Mutating a minibinder against a CopG family transcriptional regulator

The target is a CopG family transcriptional regulator from Caulobacteraceae.

Target sequence: MNLSMRLPRWAHKQMKAEARAAGRTAADLYGEAVTHFLQEDAPRFRKFLLTGPSSSPSVTLALPKATVARVRELADECDMVISDIIYTAVLVHLGEVQPQALAKAA

Starting binder sequence: HRPGETEEERELRLELEEKVDMLRQLKGQGYGFDSFVQPMRNLHKIFKGVDDVSEETLKANADKLLELLKTASDDEIVAFFKAILAQ

A model of the two together, with the target as the first chain:
């Protein structure tokens, strides 16, 4: 399933570079980042999602239909924005945001 | 567009501005000093392709970043990042 969203240039470039280095598609890596975030980190980020800048380019992400459904369910249950969930998941994957530090910031 | 800026310079500036935006959000959410060391490591890794910067240097850069996030303009923080990347 294709999903379009604003994503920082450097983050999209880095995801593509990491996928290439691992012999994987970017789509697989984005799917892994989102799935891991939903399983392990999302409860800690309920009020602390990050929003991509409005000046960032729109990118199209190919995500599994089941993964998108899980993101939509979380968004509805917790009153979150879908693109913020995905952006934050990517940032956690890239090591820019650390879930442990968030638990202390509350 | 800025006068005299090449396309490569423009792309780097825009990428660094996007990173500043993320860091401002982290600061605004109350993240402490320790949370800014890894973003400084990632700055080198992503933009220079190096992963051998000393922990001492990364901590010094994180400390300076947090000071700049209090009052500096986006342009000043981008300039700081460019100076780090030129080293």
């Amino acid at each position: 399933m294709n999903l379009s969203m604003r994503l920082p240039r450097w983050a999209h470039k880095q995801m593509k570079a990491e996928a290439r280095a691992a012999g994987r598609t970017a789509a697989d890596l984005y799917g892994e980042a989102v799935t891991h975030f939903l399983q392990e980190d999302a409860p800690r980020f309920r009020k602390f999602l990050l929003t991509g800048p409005s000046s960032s380019p729109s990118v199209t992400l190919a995500l599994p239909k089941a993964t998108v459904a899980r993101v939509r369910e979380l968004a509805d249950e917790c009153d979150m924005v879908i693109s913020d969930i995905i952006y934050t998941a990517v940032l956690v994957h890239l090591g820019e945001v650390q879930p442990q530090a968030l638990a202390k910031a509350a | 567009h800025r006068p005299g800026e090449t396309e490569e310079e423009r792309e780097l500036r825009l990428e660094l501005e996007e990173k500043v935006d993320m860091l401002r959000q982290l600061k605004g959410q109350g993240y402490g000093f320790d949370s800014f060391v890894q973003p400084m490591r990632n700055l080198h890794k992503i933009f220079k392709g190096v992963d051998d910067v000393s922990e001492e240097t990364l901590k010094a850069n994180a400390d300076k970043l947090l000071e700049l996030l209090k009052t500096a303009s986006d342009d000043e923080i981008v300039a700081f990042f460019k100076a780090i990347l030129a080293q």

All structures and binding effects here are computed, not measured.

Trial 1 makes E15L+E18L on the binder's first helix. Glu15 lies against the target's Arg9 and Trp10 and pairs with its Lys13. Glu18 touches target Pro8, hydrogen-bonds to Ser56, and holds Arg9 by both backbone and side chain. Predicted affinity decreases sharply. The model cannot place the variant reliably, perhaps because leucine can replace none of those polar bonds.

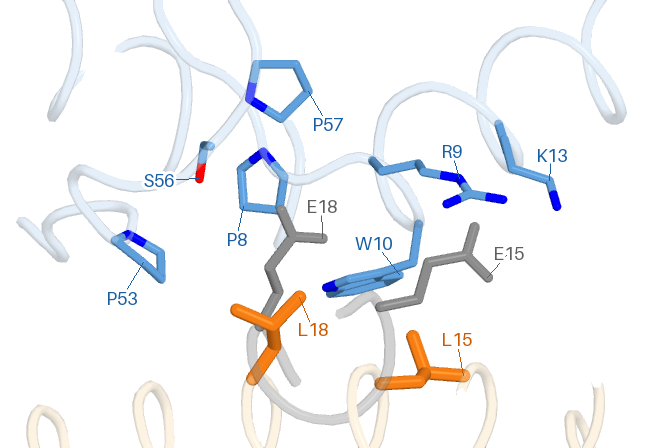
E18L and E15L, with old side chains gray, new ones orange, and target residues, including Arg9, Trp10 and Lys13, blue. In every panel, a dashed line is a polar contact in that particular model; a bond that most other predictions lack is treated as absent in the text.

Trial 2, E18W+N42Q, changes Glu18 along with the binder's Asn42, which hydrogen-bonds from the second helix to target Glu96 and the Leu94 backbone. The pair is predicted to be very damaging. Trp18 spreads over target Arg6, Leu7 and Pro8 and bonds to Tyr87, but abandons Arg9, while Gln42 merely touches Glu96. A broader contact apparently does not repay the lost bonds.

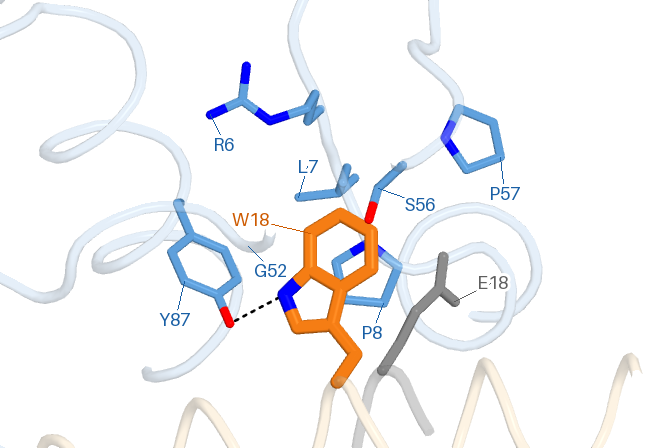
E18W among target Arg6, Leu7, Pro8, Ser56 and Tyr87.

In trial 3, E15M+Q25L replaces Glu15, partner of target Lys13, and Gln25, which rests on target Leu50 and bonds to the Thr51 backbone. By the model, this variant is far less likely to bind. Met15 still meets Arg9 and Trp10, but Leu25 only grazes its neighbors, and the binder's Asp21 and Met22 lose packing, suggesting a less snugly seated helix.

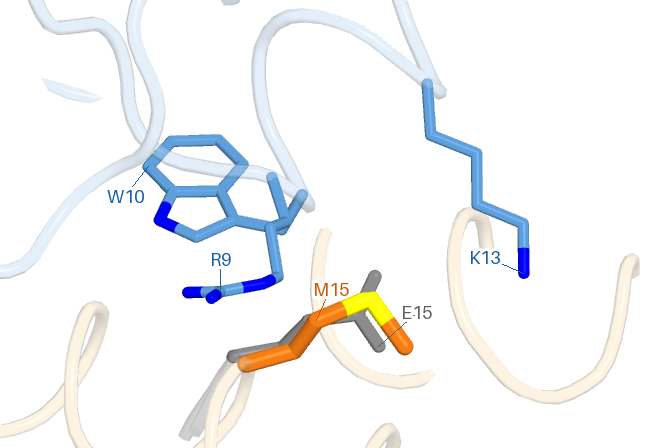
E15M beside target Arg9, Trp10 and Lys13.

Trial 4 is L14F+Q25R+L26D+Q38N. Leu14 touches target Arg9, Gln25 and Leu26 share target Leu50, Leu26 also reaches Val97, and Gln38 skims target Gly95 and Gln98. A large decrease in affinity is predicted. The binder shifts: Arg25 keeps the Thr51 backbone bond and Asn38 meets Gln98, but Asp26 disengages. A carboxylate probably suits that hydrophobic patch poorly, though its effect is not isolated.

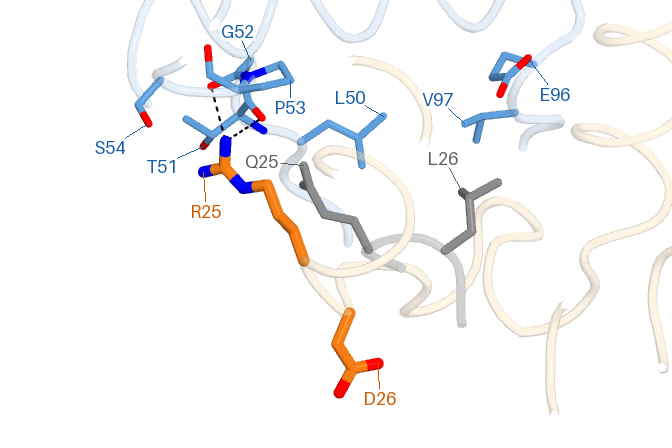
Q25R and L26D near target Leu50, Thr51 and Val97.

Trial 5, E15N+D21Q+L26F+G30A, revisits Glu15 and Leu26 and adds Asp21, which lies on target Pro53, and Gly30, which brushes target Ala105. The set is expected to reduce affinity greatly. Asn15 bonds to the target's Trp10 backbone, but the other new residues make little or no contact, so thinner packing may be responsible.

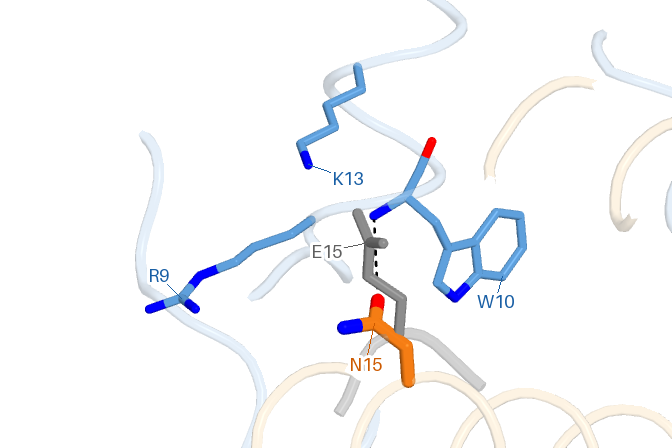
E15N with target Arg9, Trp10 and Lys13.

Trial 6 combines E11K+Q25V+L26A+Y31F. Besides the two residues on target Leu50, it alters Glu11, salt-bridged to target Lys13, and the loop residue Tyr31, which covers target Val97, Ala101 and Leu102. Predicted affinity falls steeply. Phe31 nestles among target Phe45, Phe48 and Leu50, but Lys11 finds no partner and Val25 loses the backbone bond, losses that plausibly outweigh the aromatic packing.

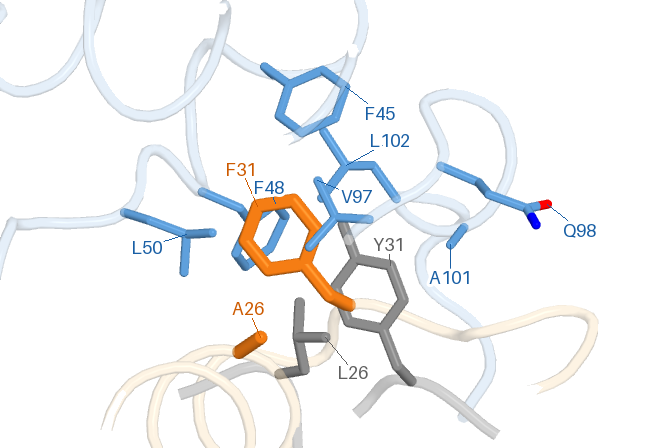
Y31F and L26A with target Phe45, Phe48, Leu50 and Val97.

In trial 7, L14W+L26H+G30W+P39K replaces the leucines on target Arg9 and Leu50, the loop glycine, and Pro39, which just reaches target Glu96. The model makes binding much less likely. His26 bonds to target Thr51 and Tyr87, Trp30 contacts Leu50 and Leu102, and Lys39 bonds to the Glu96 backbone. However, Trp14 leaves Arg9 and the binder's Glu11, Gln25 and Gln29 lose interactions, so the added bulk may displace better contacts.

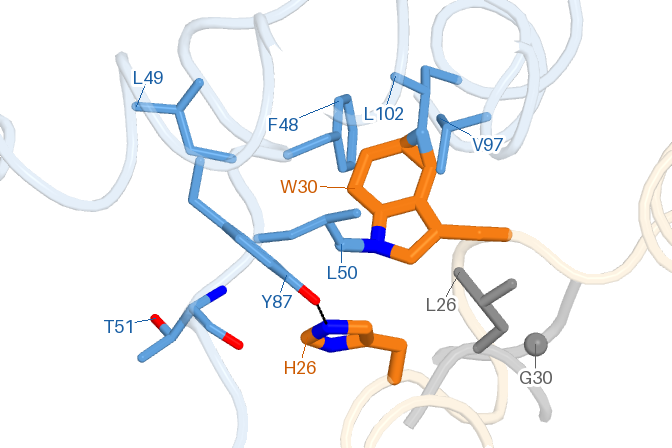
L26H and G30W near target Leu50, Thr51, Tyr87 and Leu102, with the old binder superposed on the new pose.

Trial 8, L14F+E15H+E18Q+M22F, changes the binder residues around target Arg9, plus Met22, which sits among target Trp10, Leu91 and Glu96. It is predicted to be severely damaging. No trustworthy binding geometry emerges, so contacts cannot tell us which mutation matters.

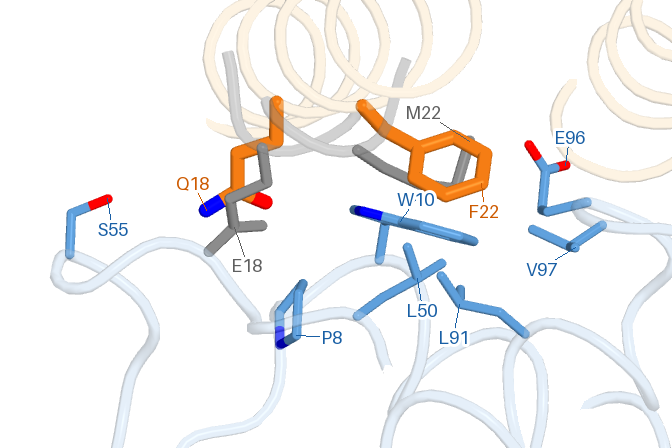
E18Q and M22F near target Pro8, Trp10, Leu91 and Glu96.

Trial 9 makes E18L+M22Y+Q25V+P39S, at residues facing the target's Arg9, Trp10, Leu50 and Glu96, respectively. Expected affinity drops a long way. The placement is uncertain, although neither Leu18 nor Val25 could make its predecessor's side-chain hydrogen bonds.

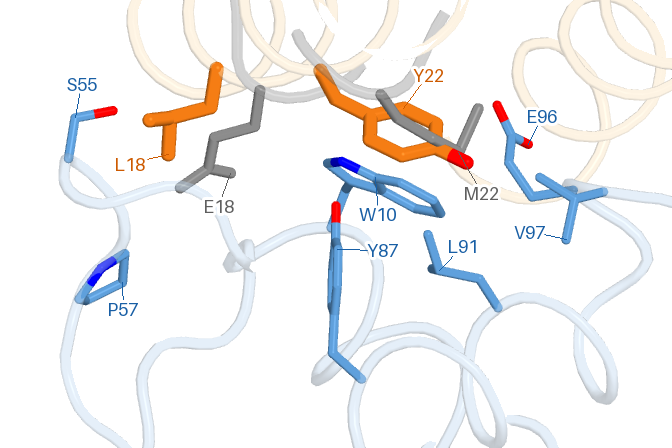
M22Y and E18L with target Trp10, Pro57, Tyr87 and Leu91.

Trial 10, E11Y+E15P+K19Q+D21E, replaces both glutamates paired with target Lys13, Lys19 with its salt bridge to target Glu96, and Asp21 on target Pro53. The variant is far less likely to bind, by the model. There is no dependable complex to inspect, but lost charge pairs and a proline within the helix are reasonable suspects.

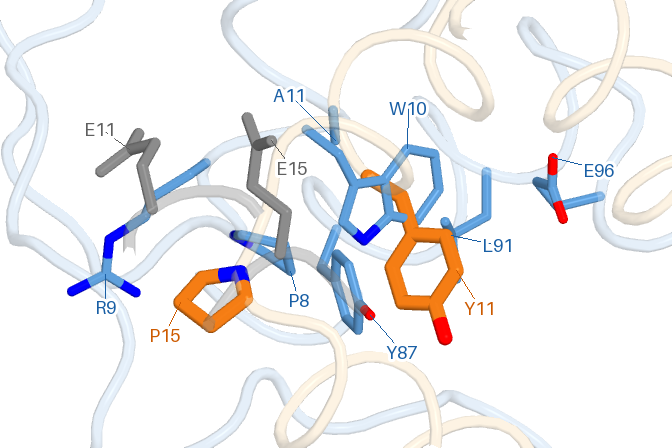
E15P and E11Y, superposed on the earlier pose, near target Pro8, Arg9 and Trp10.

Trial 11, K19E+I46V, reverses the charge facing target Glu96 and trims Ile46, which touches target Trp10 and Gln14. Predicted affinity increases, and this design becomes the current lead. Glu19 hydrogen-bonds to Trp10 despite the nearby like charge of Glu96, Val46 keeps both neighbors, and the binder's Glu15 gains a bond to the Trp10 backbone. Better engagement of that tryptophan may offset the lost salt bridge, though neither mutation is tested alone.

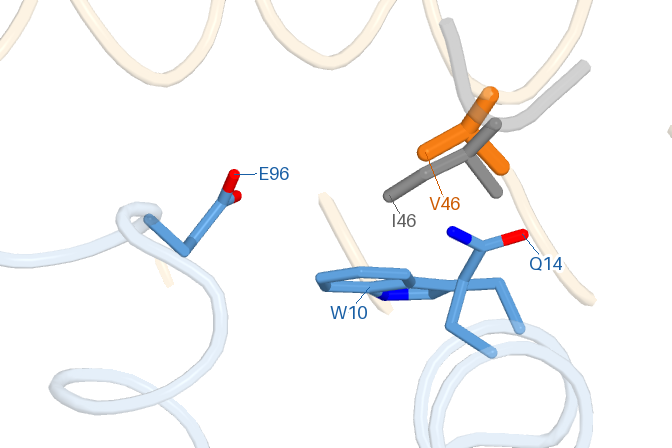
I46V beside target Trp10, Gln14 and Glu96.

Trial 12 applies E15S+E18D to the current lead, shortening the glutamates that pair with target Lys13 and Arg9. This is expected to reduce affinity markedly. Ser15 hardly reaches Trp10, and Asp18 bonds to target Ser55 and Ser56 but lets go of Arg9. Position 18 seems to need reach as well as charge.

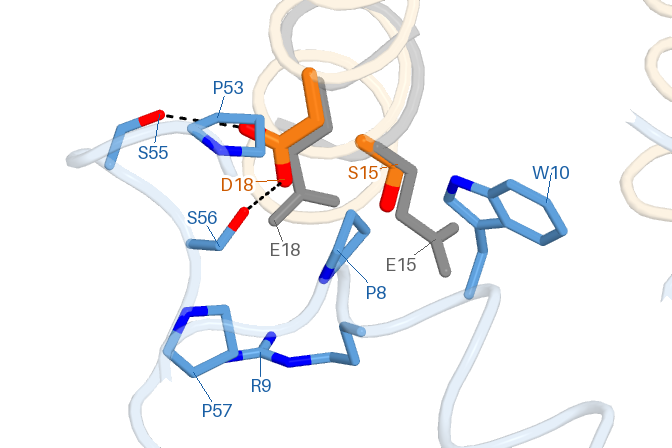
E18D and E15S with target Arg9, Trp10, Ser55 and Ser56.

Trial 13 is E18T+G30Q+N42K+F47Y. Glu18 holds target Arg9, Gly30 has no lasting partner, Asn42 bonds to target Leu94 and Glu96, and Phe47 leans on target Trp10. The combination is predicted to be highly damaging. The model settles on no convincing arrangement, and threonine's inability to form the Arg9 salt bridge is only one possible cause.

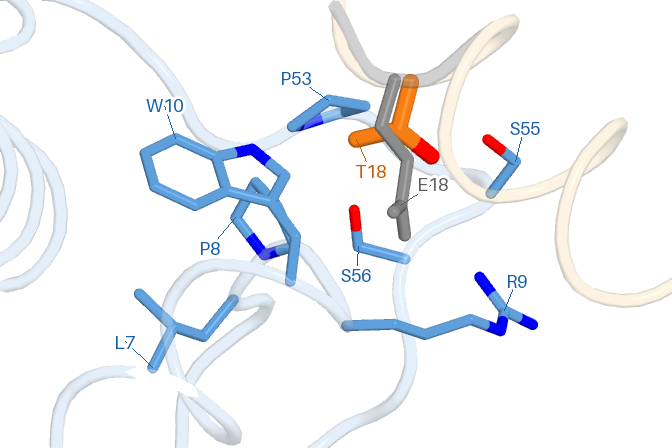
E18T, overlaid on the earlier pose, near target Pro8, Arg9 and Ser56.

In trial 14, E18T+M22E+L26W+Y31F changes Glu18 together with Met22 and Leu26, both now on target Leu50, and Tyr31, now bonded to the target's Phe48 backbone. Computed affinity decreases greatly. The docking is unreliable, but beyond the change at 18, Glu22 would bring a negative charge to where methionine touched target Glu96.

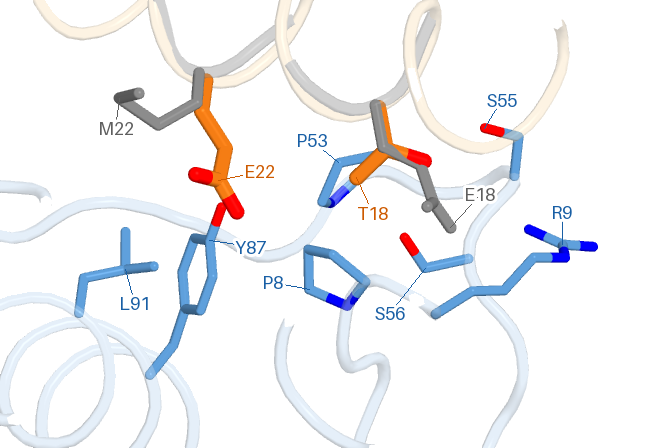
E18T and M22E, overlaid on the earlier pose, with target Arg9, Ser56, Tyr87 and Leu91.

Trial 15 makes E15Q+E19Y+V46I+A62V. Glu15, Glu19 and Val46 all contact target Trp10, Glu15 also pairs with Lys13, and Ala62 on the binder's third helix has no stable target contact. The set is expected to enhance affinity and is carried forward as the current lead. Tyr19 lies against Trp10 and Glu96 and hydrogen-bonds to the latter, while the binder's Met22 regains Trp10 and Leu91. Gln15 stays on Arg9 and Trp10 without the salt bridge, Ile46 is restored, and Val62 remains out of contact. Exchanging a repelled carboxylate for an aromatic hydrogen-bond donor is an attractive explanation, but the credit belongs to the group.

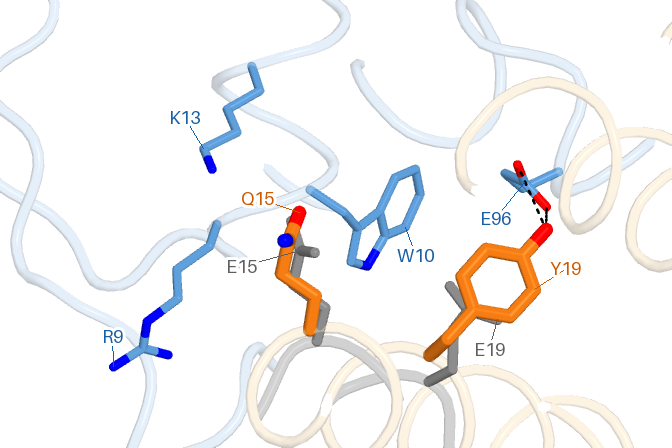
E15Q and E19Y among target Arg9, Trp10, Lys13 and Glu96.

Trial 16, Y19K+Q25D+P39V+D63R, alters Tyr19 and Pro39, both against target Glu96, Gln25 on target Leu50 and Thr51, and the noncontacting Asp63. Binding becomes much less likely, by the model. Lys19 touches Trp10 and pairs with Glu96, and Asp25 and Val39 keep their predecessors' partners. The binder's Gln15 slips off Arg9 and its Met22 off Trp10, but the contacts do not readily explain so large a drop.

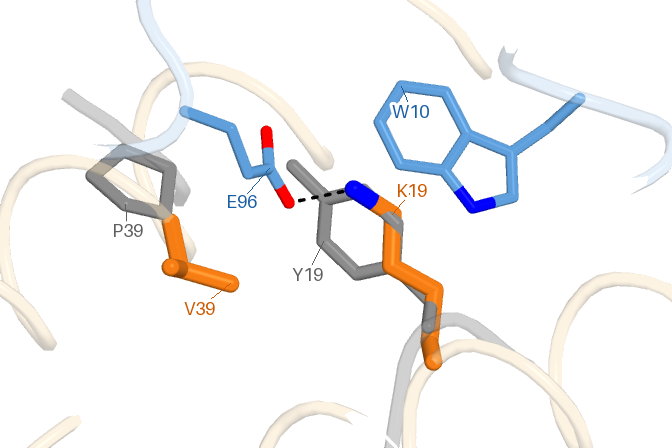
Y19K and P39V beside target Trp10 and Glu96.

Trial 17, E11G+E18R, replaces the binder's salt-bridge partners for target Lys13 and Arg9. Predicted affinity decreases steeply. No well-defined complex results; Arg18 would presumably repel Arg9, and glycine may loosen the helix.

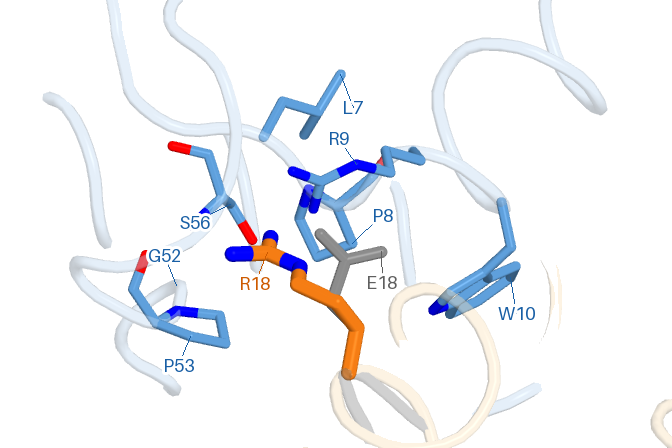
E18R, superposed on the earlier pose, near target Pro8, Arg9 and Ser56.

Trial 18 is Q15E+Y19R+D21E+G28A. Gln15 and Tyr19 both touch target Trp10, Asp21 meets target Pro53, and Gly28 has no consistent partner. The mutations are predicted to be tolerated, with affinity about unchanged, and the current lead stays. Glu15 recovers the Lys13 salt bridge, Arg19 lies on Trp10 while pairing with Glu96, and Glu21 keeps Pro53. This looks like a comparable way of satisfying the same surface.

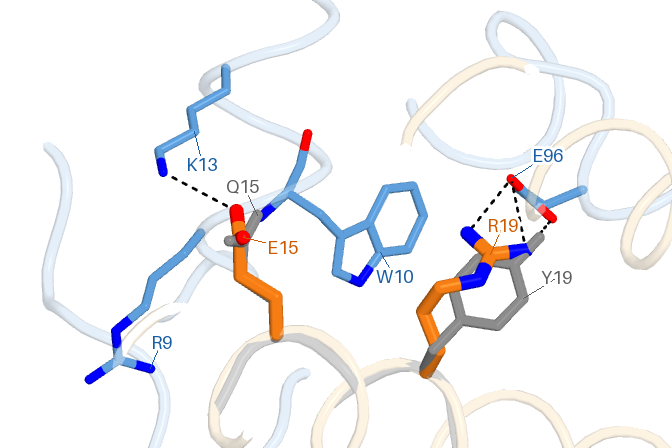
Q15E and Y19R with target Arg9, Trp10, Lys13 and Glu96.

The best design overall comes from trial 15. It differs from the start by E15Q+K19Y+A62V, and has much higher predicted affinity and a confidently modelled interface.

Final binder sequence: HRPGETEEERELRLQLEEYVDMLRQLKGQGYGFDSFVQPMRNLHKIFKGVDDVSEETLKANVDKLLELLKTASDDEIVAFFKAILAQ

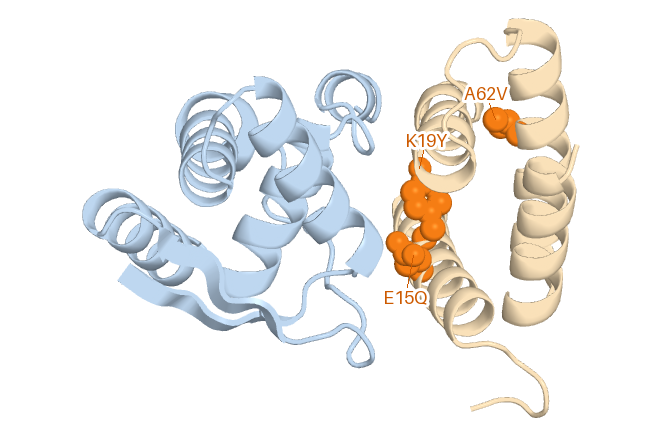
The whole final complex, with the target pale blue, the binder pale orange, and side chains that differ from the start as orange spheres.

The predictions favor a binder whose first helix runs from the target's Arg9 and Trp10 to its Leu50. Since mutations always came in groups, preferences at single positions are inferences. The clearest is glutamate at 18, with the length and charge to hold target Arg9 and Ser56: every variant that replaced it fared far worse. Position 19 is more permissive, with tyrosine or arginine spanning target Trp10 and Glu96 in the most favored designs. Position 15 accepts glutamine or glutamate, so its salt bridge appears optional.

Around these, the model favors keeping the binder's hydrophobic Met22, Ile46 and Phe47 on target Trp10, with valine also acceptable at 46, along with Leu14 on Arg9, Leu26 on Leu50, and Tyr31 by Val97 and Leu102. The polar binder residues to retain are Glu11 for target Lys13, and the amides Gln25, Gln29 and Asn42 for the target's backbone. The predictions argue against shortening or reversing the charge of Glu18, putting acids at 22 or 26, placing proline in the first helix, and trading well-placed hydrogen bonds for hydrophobic bulk.